User: Which surface does this minibinder cover on its target, the hemerythrin HHE cation binding domain-containing protein from Micromonospora?

Target: MVTHPIQQPTTVLRRALAAPGPGWREQLIVQLGPVRRGFTEHVRVTEGPSGRYAAVLRTAPRLHRGVHLLVGEHTAIVGALAALQHAAGLASVSAEELREQTGNLLRALDRHRRRGADLLWEAYQADLGGED

Starting binder: PSEYYTEEDRKKEKEFNKKSNKEVEKRIKEEMKKYPKDLGPEKHFTTYMEILLRIMFEKIKNAKSPEERLLNIRFFYLKLEDLF

A model of the two together, with the target as the first chain:
């Protein structure tokens, strides 16, 4: 289950964004490892051999475009996580800039999760509107 | 929604989601017993999704009020977000 591996670290970061305090940079550095590992697992579970995207395309081949777009989002988010981790290690990058980048990343993760749910709904909807 | 979505509404929805998840997962587990244990990850996920959708469409269709129907729809969407 993808949500479990990254759910707690992103919750910690969301709370820190809402009420910033001393040690924000250090907390970001601590949580980025778990978030990156969790997202790597998400990519494996979805894109990997016999993964969830393959199951979706077997069920609903017409959704190939939607799956392709989700894969592109994987690439973008992996890159954003790497860039944020690099930036967090640079003294020249302010805490304010790191908070802004973290917020953008969290919004991208939320959007990705929502689009995945929309795709699942489209792939597996059956008699919702037809037989009632 | 925050103007019209009270703390009592949030608590009610949380309790509804907890109860619904327990019921739905129990039903999925029972139906999965009818299938071979060696389905493989793709067929296992597809079978899980088909059972989940059937259960959730049933619960939405048989909802006793517009409020219950909405709660079931919101629970289903949250369930999908957790799966993907």
């Amino acid at each position: 289950m993808v949500t479990h591996p990254i759910q707690q670290p992103t919750t910690v970061l969301r709370r820190a964004l809402a009420a910033p305090g001393p040690g924000w940079r250090e907390q970001l550095i601590v949580q980025l490892g778990p978030v990156r590992r969790g997202f790597t697992e998400h990519v494996r579970v979805t894109e990997g051999p016999s993964g969830r995207y393959a199951a979706v395309l077997r069920t609903a081949p017409r959704l190939h475009r939607g799956v392709h777009l989700l894969v592109g989002e994987h690439t973008a988010i992996v890159g954003a996580l790497a860039a944020l981790q690099h930036a967090a290690g640079l003294a020249s990058v302010s805490a304010e800039e790191l908070r802004e980048q973290t917020g953008n990343l969290l919004r991208a993760l939320d959007r990705h999760r929502r689009r995945g749910a929309d795709l699942l709904w489209e792939a597996y909807q059956a008699d919702l509107g037809g037989e009632d | 929604p925050s103007e019209y979505y009270t703390e009592e509404d949030r608590k009610k929805e949380k309790e509804f989601n907890k109860k619904s998840n327990k019921e739905v997962e129990k039903r999925i587990k029972e139906e999965m017993k009818k299938y071979p244990k060696d389905l493989g990850p793709e067929k296992h996920f597809t079978t899980y999704m088909e059972i989940l959708l059937r259960i959730m469409f049933e619960k939405i269709k048989n909802a006793k009020s517009p409020e219950e129907r909405l709660l079931n729809i919101r629970f289903f969407y949250l369930k999908l977000e957790d799966l993907f």

Advisor: It covers a mostly helical patch, where the target's hydrophobic Leu120, Trp121, Tyr124 and Leu128 adjoin polar residues such as His42, Arg52 and Arg114. The 84-residue binder meets it with its second and third helices and its C-terminal residue. All structures and binding outcomes here are computed predictions, and none comes from an assay.

User: What happens in the first step, binder proline 41 to alanine?

Advisor: Predicted affinity is about unchanged, so the starting design remains the running best. Proline and alanine alike only graze the target's Ser50 from helix 2.

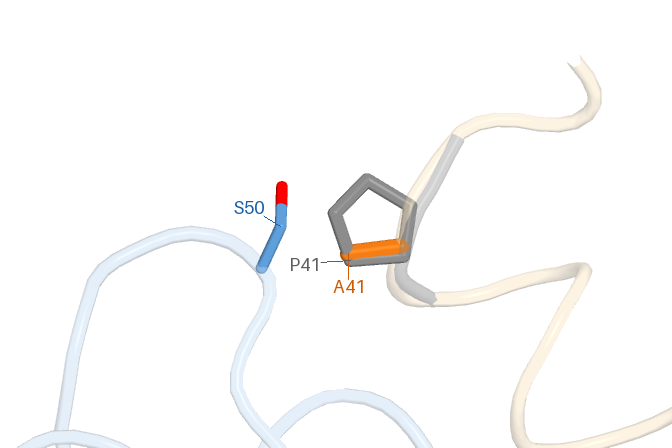
Proline 41 to alanine, with the old side chain gray, the new one orange and target Ser50 blue. In every panel, a dashed line is a polar contact in that particular model; some don't hold up in repeat predictions, and the text doesn't count them.

User: And lysine 61 to aspartate?

Advisor: This change is predicted to be harmful and is dropped. Lys61, in binder helix 2, has no stable contact with the target, and the variant cannot be placed reliably, so contacts do not explain the loss.

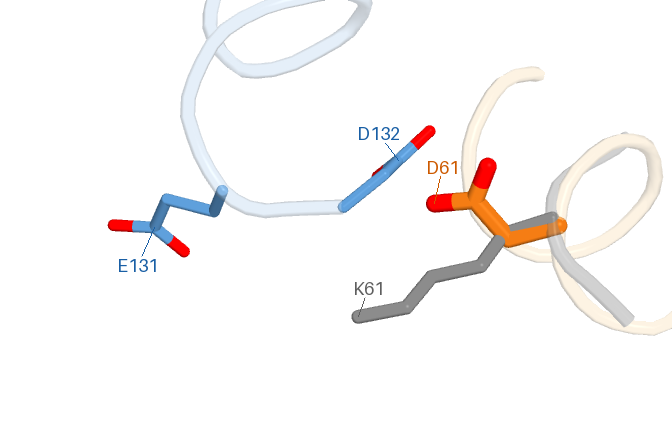
Lysine 61 to aspartate, overlaid on the earlier design's pose, with target Glu131 and Asp132.

User: What about glutamate 81 to asparagine?

Advisor: Predicted affinity decreases, so glutamate stays. From helix 3, it rests against the target's Ala117. The shorter asparagine might lose that contact, but its position is uncertain.

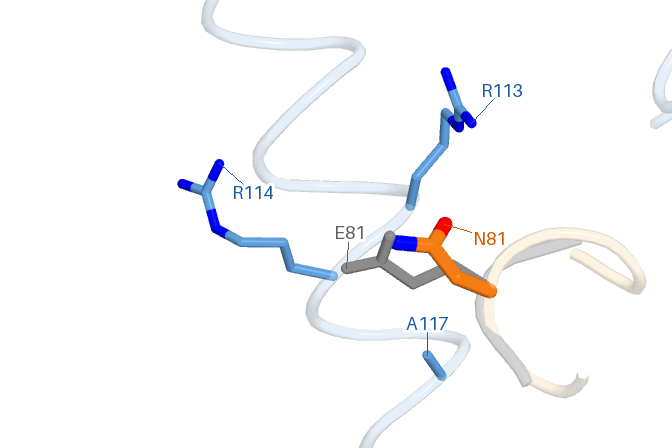
Glutamate 81 to asparagine, with target Arg113, Arg114 and Ala117.

User: How does threonine 46 to glutamate fare?

Advisor: It is predicted to be harmless, with no gain to carry forward. Thr46 in binder helix 2 only brushes the target's Ala55, Thr59 and Tyr124, so there may be little to lose. Where the glutamate sits is unclear.

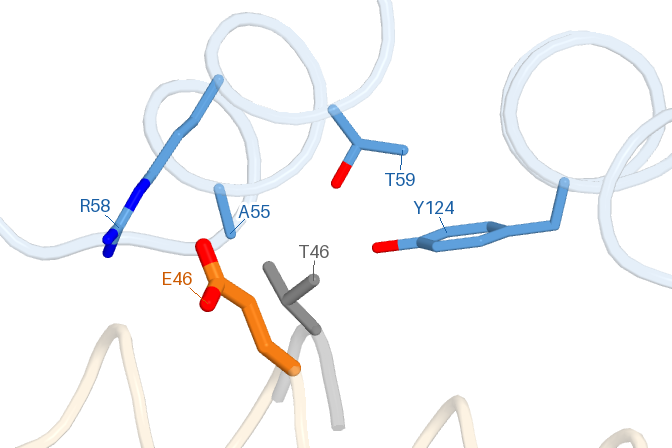
Threonine 46 to glutamate, with target Ala55, Arg58, Thr59 and Tyr124.

User: And phenylalanine 76 to histidine?

Advisor: Predicted affinity holds about level, and phenylalanine stays. Its ring lies against the target's Trp121 from helix 3. Histidine's more polar ring might substitute, though there is no dependable model to show it.

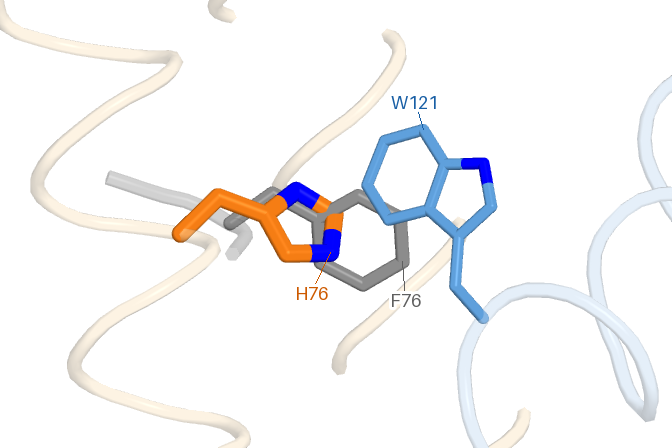
Phenylalanine 76 to histidine, with target Trp121.

User: What does glutamate 42 to arginine do?

Advisor: The charge reversal is predicted to be harmless, but is not adopted. Glu42 in binder helix 2 touches the target's Ser50 and Ala54 and forms a salt bridge with its Arg58. The arginine's placement is unresolved, but the outcome suggests the bridge is dispensable.

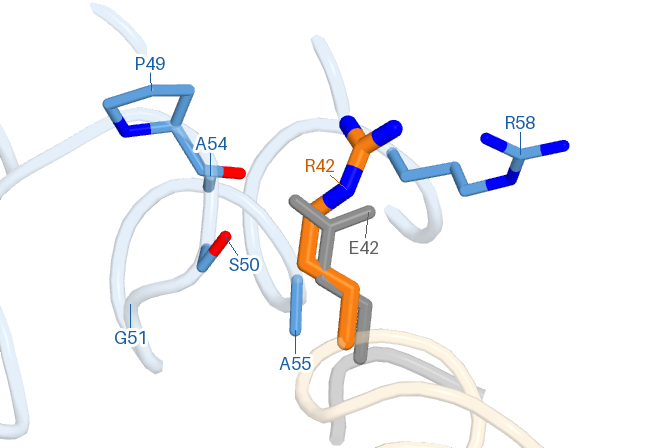
Glutamate 42 to arginine, with target Ser50, Ala54 and Arg58.

User: And aspartate 82 to glutamine?

Advisor: Predicted affinity is much the same, so the running best stands. Asp82 in binder helix 3 skims the target's Met1, Val2 and Thr3. Its negative charge seems unnecessary, although the glutamine's contacts are uncertain.

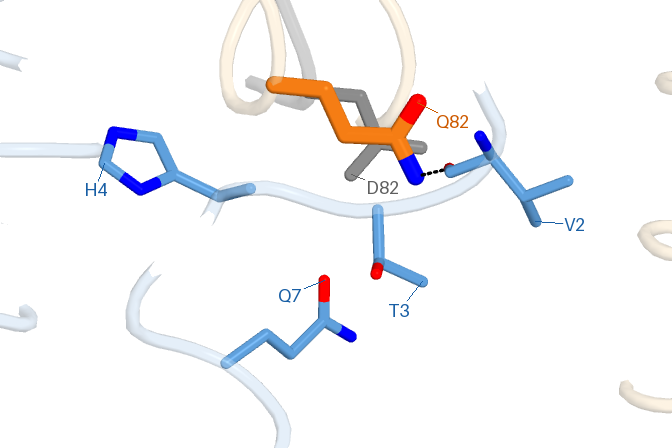
Aspartate 82 to glutamine, with target Val2, Thr3, His4 and Gln7.

User: What about aspartate 82 to lysine?

Advisor: Lysine is predicted to be harmful and is discarded. A long, positive side chain may suit this spot by the target's N-terminus less well than an acidic or neutral one, but no reliable structure backs that inference.

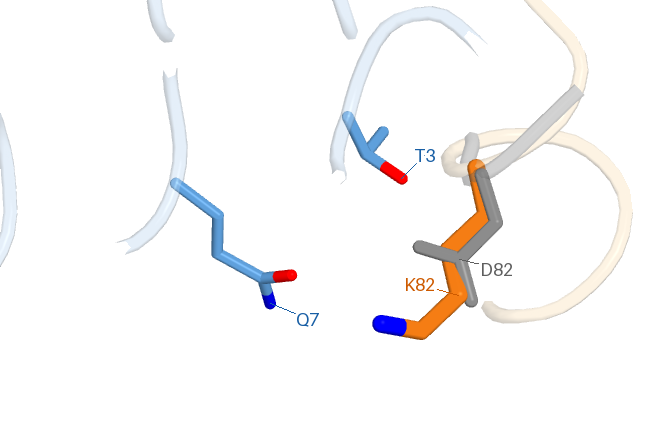
Aspartate 82 to lysine, overlaid on the earlier design's pose, with target Thr3 and Gln7.

User: How does phenylalanine 84 to leucine fare?

Advisor: Predicted affinity increases greatly, and this becomes the running best. With either side chain, the binder's last residue hydrogen-bonds through its backbone to the target's His42 and nestles among target Arg52, Tyr53, Gly116, Leu119 and Leu120.

The differences appear elsewhere: binder Leu83 now contacts target Leu120, and the backbones of binder Glu42 and target Ser50 form a hydrogen bond. The smaller, branched leucine may fit this pocket better than a flat ring, letting the binder settle against the surface.

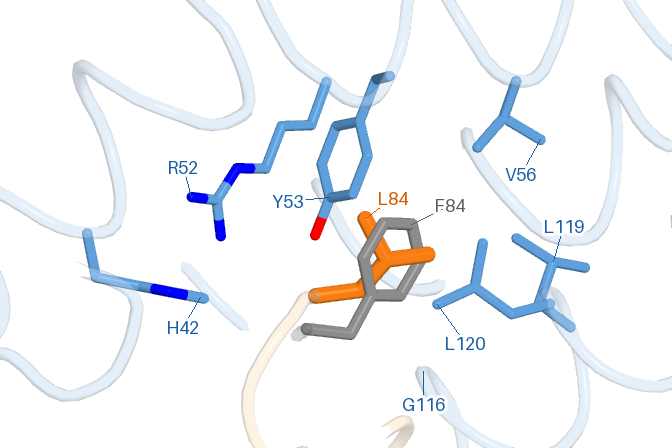
Phenylalanine 84 to leucine, with target His42, Arg52, Tyr53, Leu119 and Leu120.

User: With Leu84 in the binder, what does phenylalanine 57 to leucine do?

Advisor: This step is predicted to be harmless, and phenylalanine remains. Both residues reach from helix 2 to the target's Leu128, so either hydrophobic shape seems adequate in this design.

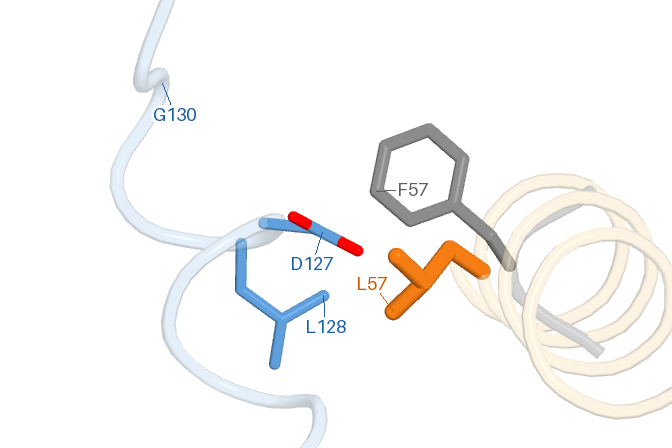
Phenylalanine 57 to leucine, with target Asp127, Leu128 and Gly130.

User: And leucine 80 to alanine?

Advisor: The change is predicted to be helpful and joins the running best. Leu80 in binder helix 3 touches the target's Ala117, Leu120 and Trp121, whereas alanine reaches only Ala117. Elsewhere, binder Tyr48 gains contact with target Val2, binder Phe57 with target Tyr124, and binder Ile60 with target Trp121.

In exchange, the backbone bond to target Ser50 disappears, and binder Phe45 and Met49 leave target Leu120 and Tyr124, respectively. Removing bulk plausibly lets the helices seat differently, outweighing those losses.

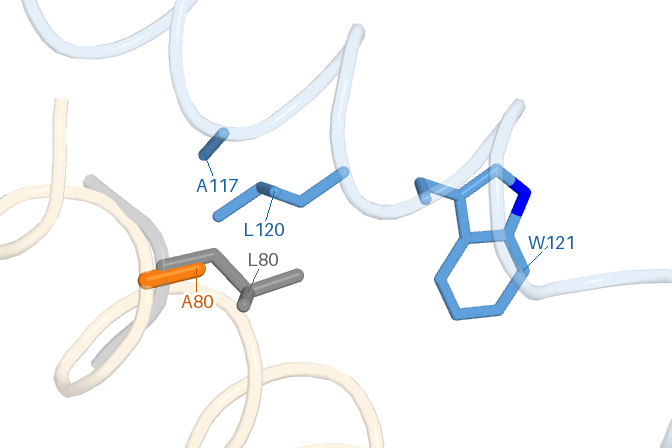
Leucine 80 to alanine, with target Ala117, Leu120 and Trp121.

User: What about phenylalanine 57 to asparagine?

Advisor: Predicted affinity decreases, so the ring is retained. By now it lies against the target's Trp121, Tyr124, Gln125 and Leu128, while asparagine makes no lasting contact. The binder shifts: its Phe45 and Met49 gain contact with target Leu120, but its Ile60 and Ile73 lose target Trp121. Given leucine's earlier tolerance, the position probably needs hydrophobic bulk.

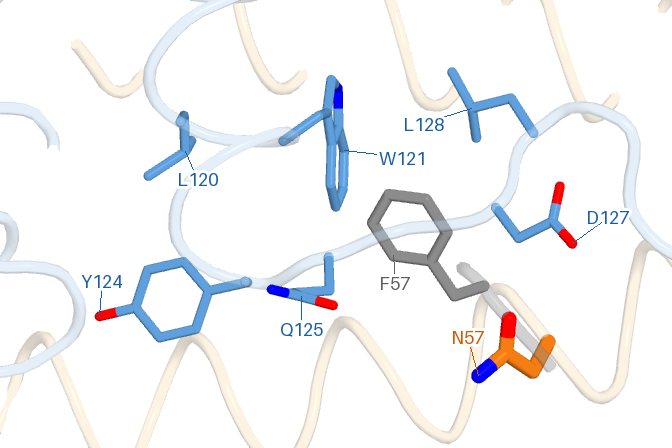
Phenylalanine 57 to asparagine, with target Trp121, Tyr124, Gln125 and Leu128.

User: How does glutamate 81 to asparagine fare on this running best?

Advisor: Here it is predicted to be harmless, though it is not kept. Binder Glu81 now leans on the target's Arg113 and Arg114, forming a salt bridge with the latter. Asparagine gives these up but preserves the hydrogen bond from its backbone to target Arg113, which may matter more. The same change was unfavorable earlier, so its effect appears to depend on the surrounding design.

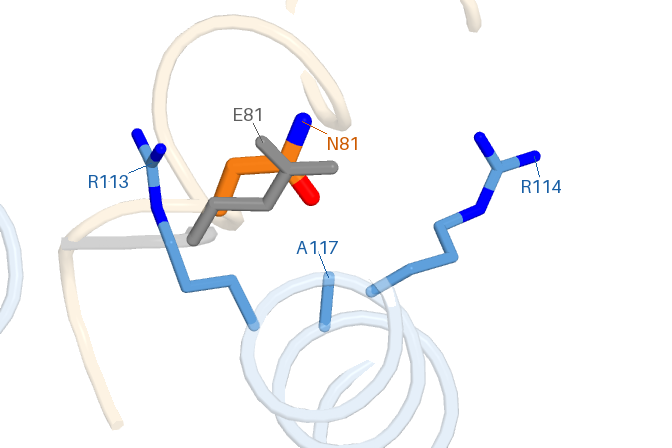
Glutamate 81 to asparagine, with target Arg113, Arg114 and Ala117.

User: And isoleucine 73 to leucine?

Advisor: That swap is predicted to be harmful and is dropped. Both isomers touch the target's Trp121 from helix 3, but with leucine, binder Tyr77 loses its contact with that ring. Isoleucine's branching may help organize the packing there.

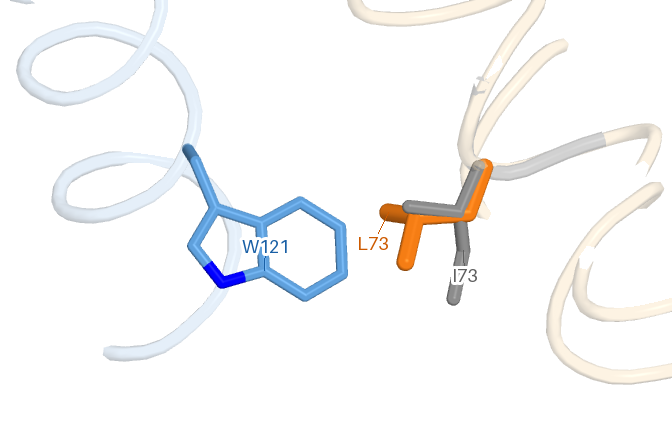
Isoleucine 73 to leucine, with target Trp121.

User: What does isoleucine 60 to tryptophan do?

Advisor: Predicted affinity decreases sharply, and isoleucine stays. From helix 2 it spans the target's Trp121 and Leu128, while tryptophan keeps only Trp121. Binder Tyr48 also loses target Val2, and binder Tyr77 loses target Trp121. The large ring probably crowds this cluster, and contacts gained with target Leu120 and His42 do not compensate.

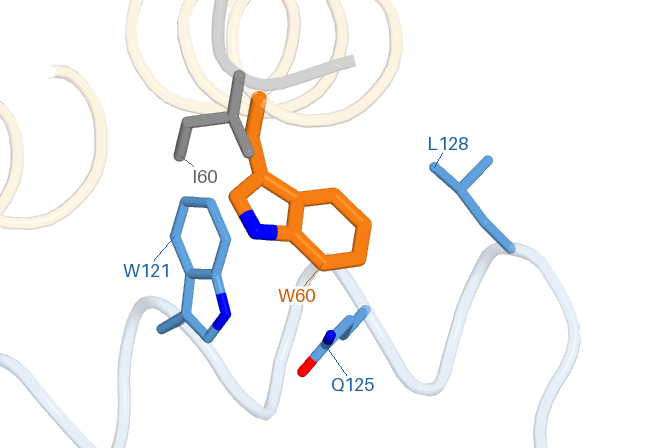
Isoleucine 60 to tryptophan, with target Trp121, Gln125 and Leu128.

User: And aspartate 82 to asparagine?

Advisor: Predicted affinity increases, making this the running best. Binder Asp82 at this stage touches the target's His4 and forms a salt bridge with its Arg113. Asparagine instead hydrogen-bonds to that arginine and to the backbone of His4, and lies against target Val2 and Thr3. Binder Leu84 regains target Leu119 but loses a hydrogen bond to target Tyr53.

An amide can both donate and accept hydrogen bonds, which may suit this spot. Glutamine, also an amide, brought no gain, perhaps because it is longer or because it was tried on the starting design.

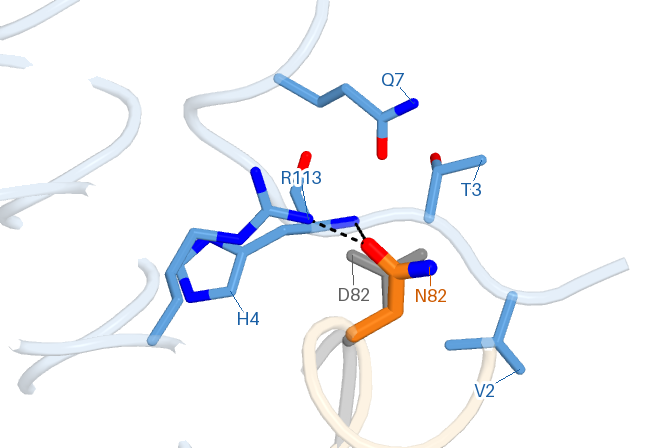
Aspartate 82 to asparagine, with target Val2, Thr3, His4 and Arg113.

User: Which design is best overall?

Advisor: It combines phenylalanine 84 to leucine, leucine 80 to alanine and aspartate 82 to asparagine. Its predicted affinity is far above the start's, and its interface is modelled with confidence.

Final binder: PSEYYTEEDRKKEKEFNKKSNKEVEKRIKEEMKKYPKDLGPEKHFTTYMEILLRIMFEKIKNAKSPEERLLNIRFFYLKAENLL

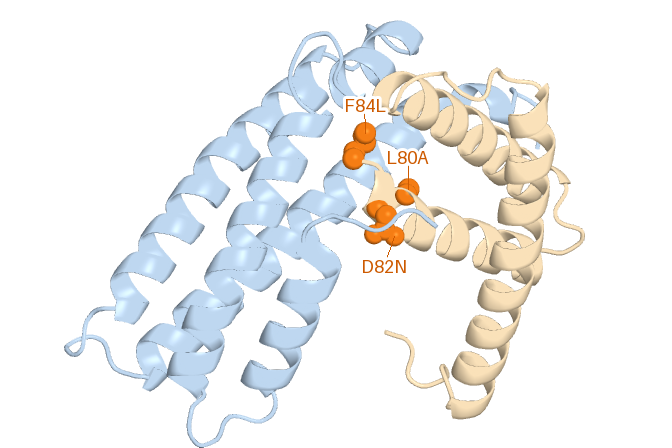
The final complex, with the target pale blue, the binder pale orange and side chains that differ from the start as orange spheres.

User: What does this target want from a binder?

Advisor: The predictions favor a closely fitted hydrophobic face around the target's Leu120, Trp121, Tyr124 and Leu128, supplied by binder Leu53, Phe57, Ile60, Ile73, Phe76 and Tyr77. That tyrosine also hydrogen-bonds to target Asp118. Toward the binder's C-terminus, they favor a small residue at 80 opposite target Ala117, a short amide at 82 between target His4 and Arg113, and leucine over phenylalanine at 84.

Binder positions 41, 42 and 46 appear tolerant of the changes tried. The predictions argue against aspartate at 61, lysine at 82, a small polar residue at 57, altered branching at 73 and, most strongly, tryptophan's bulk at 60.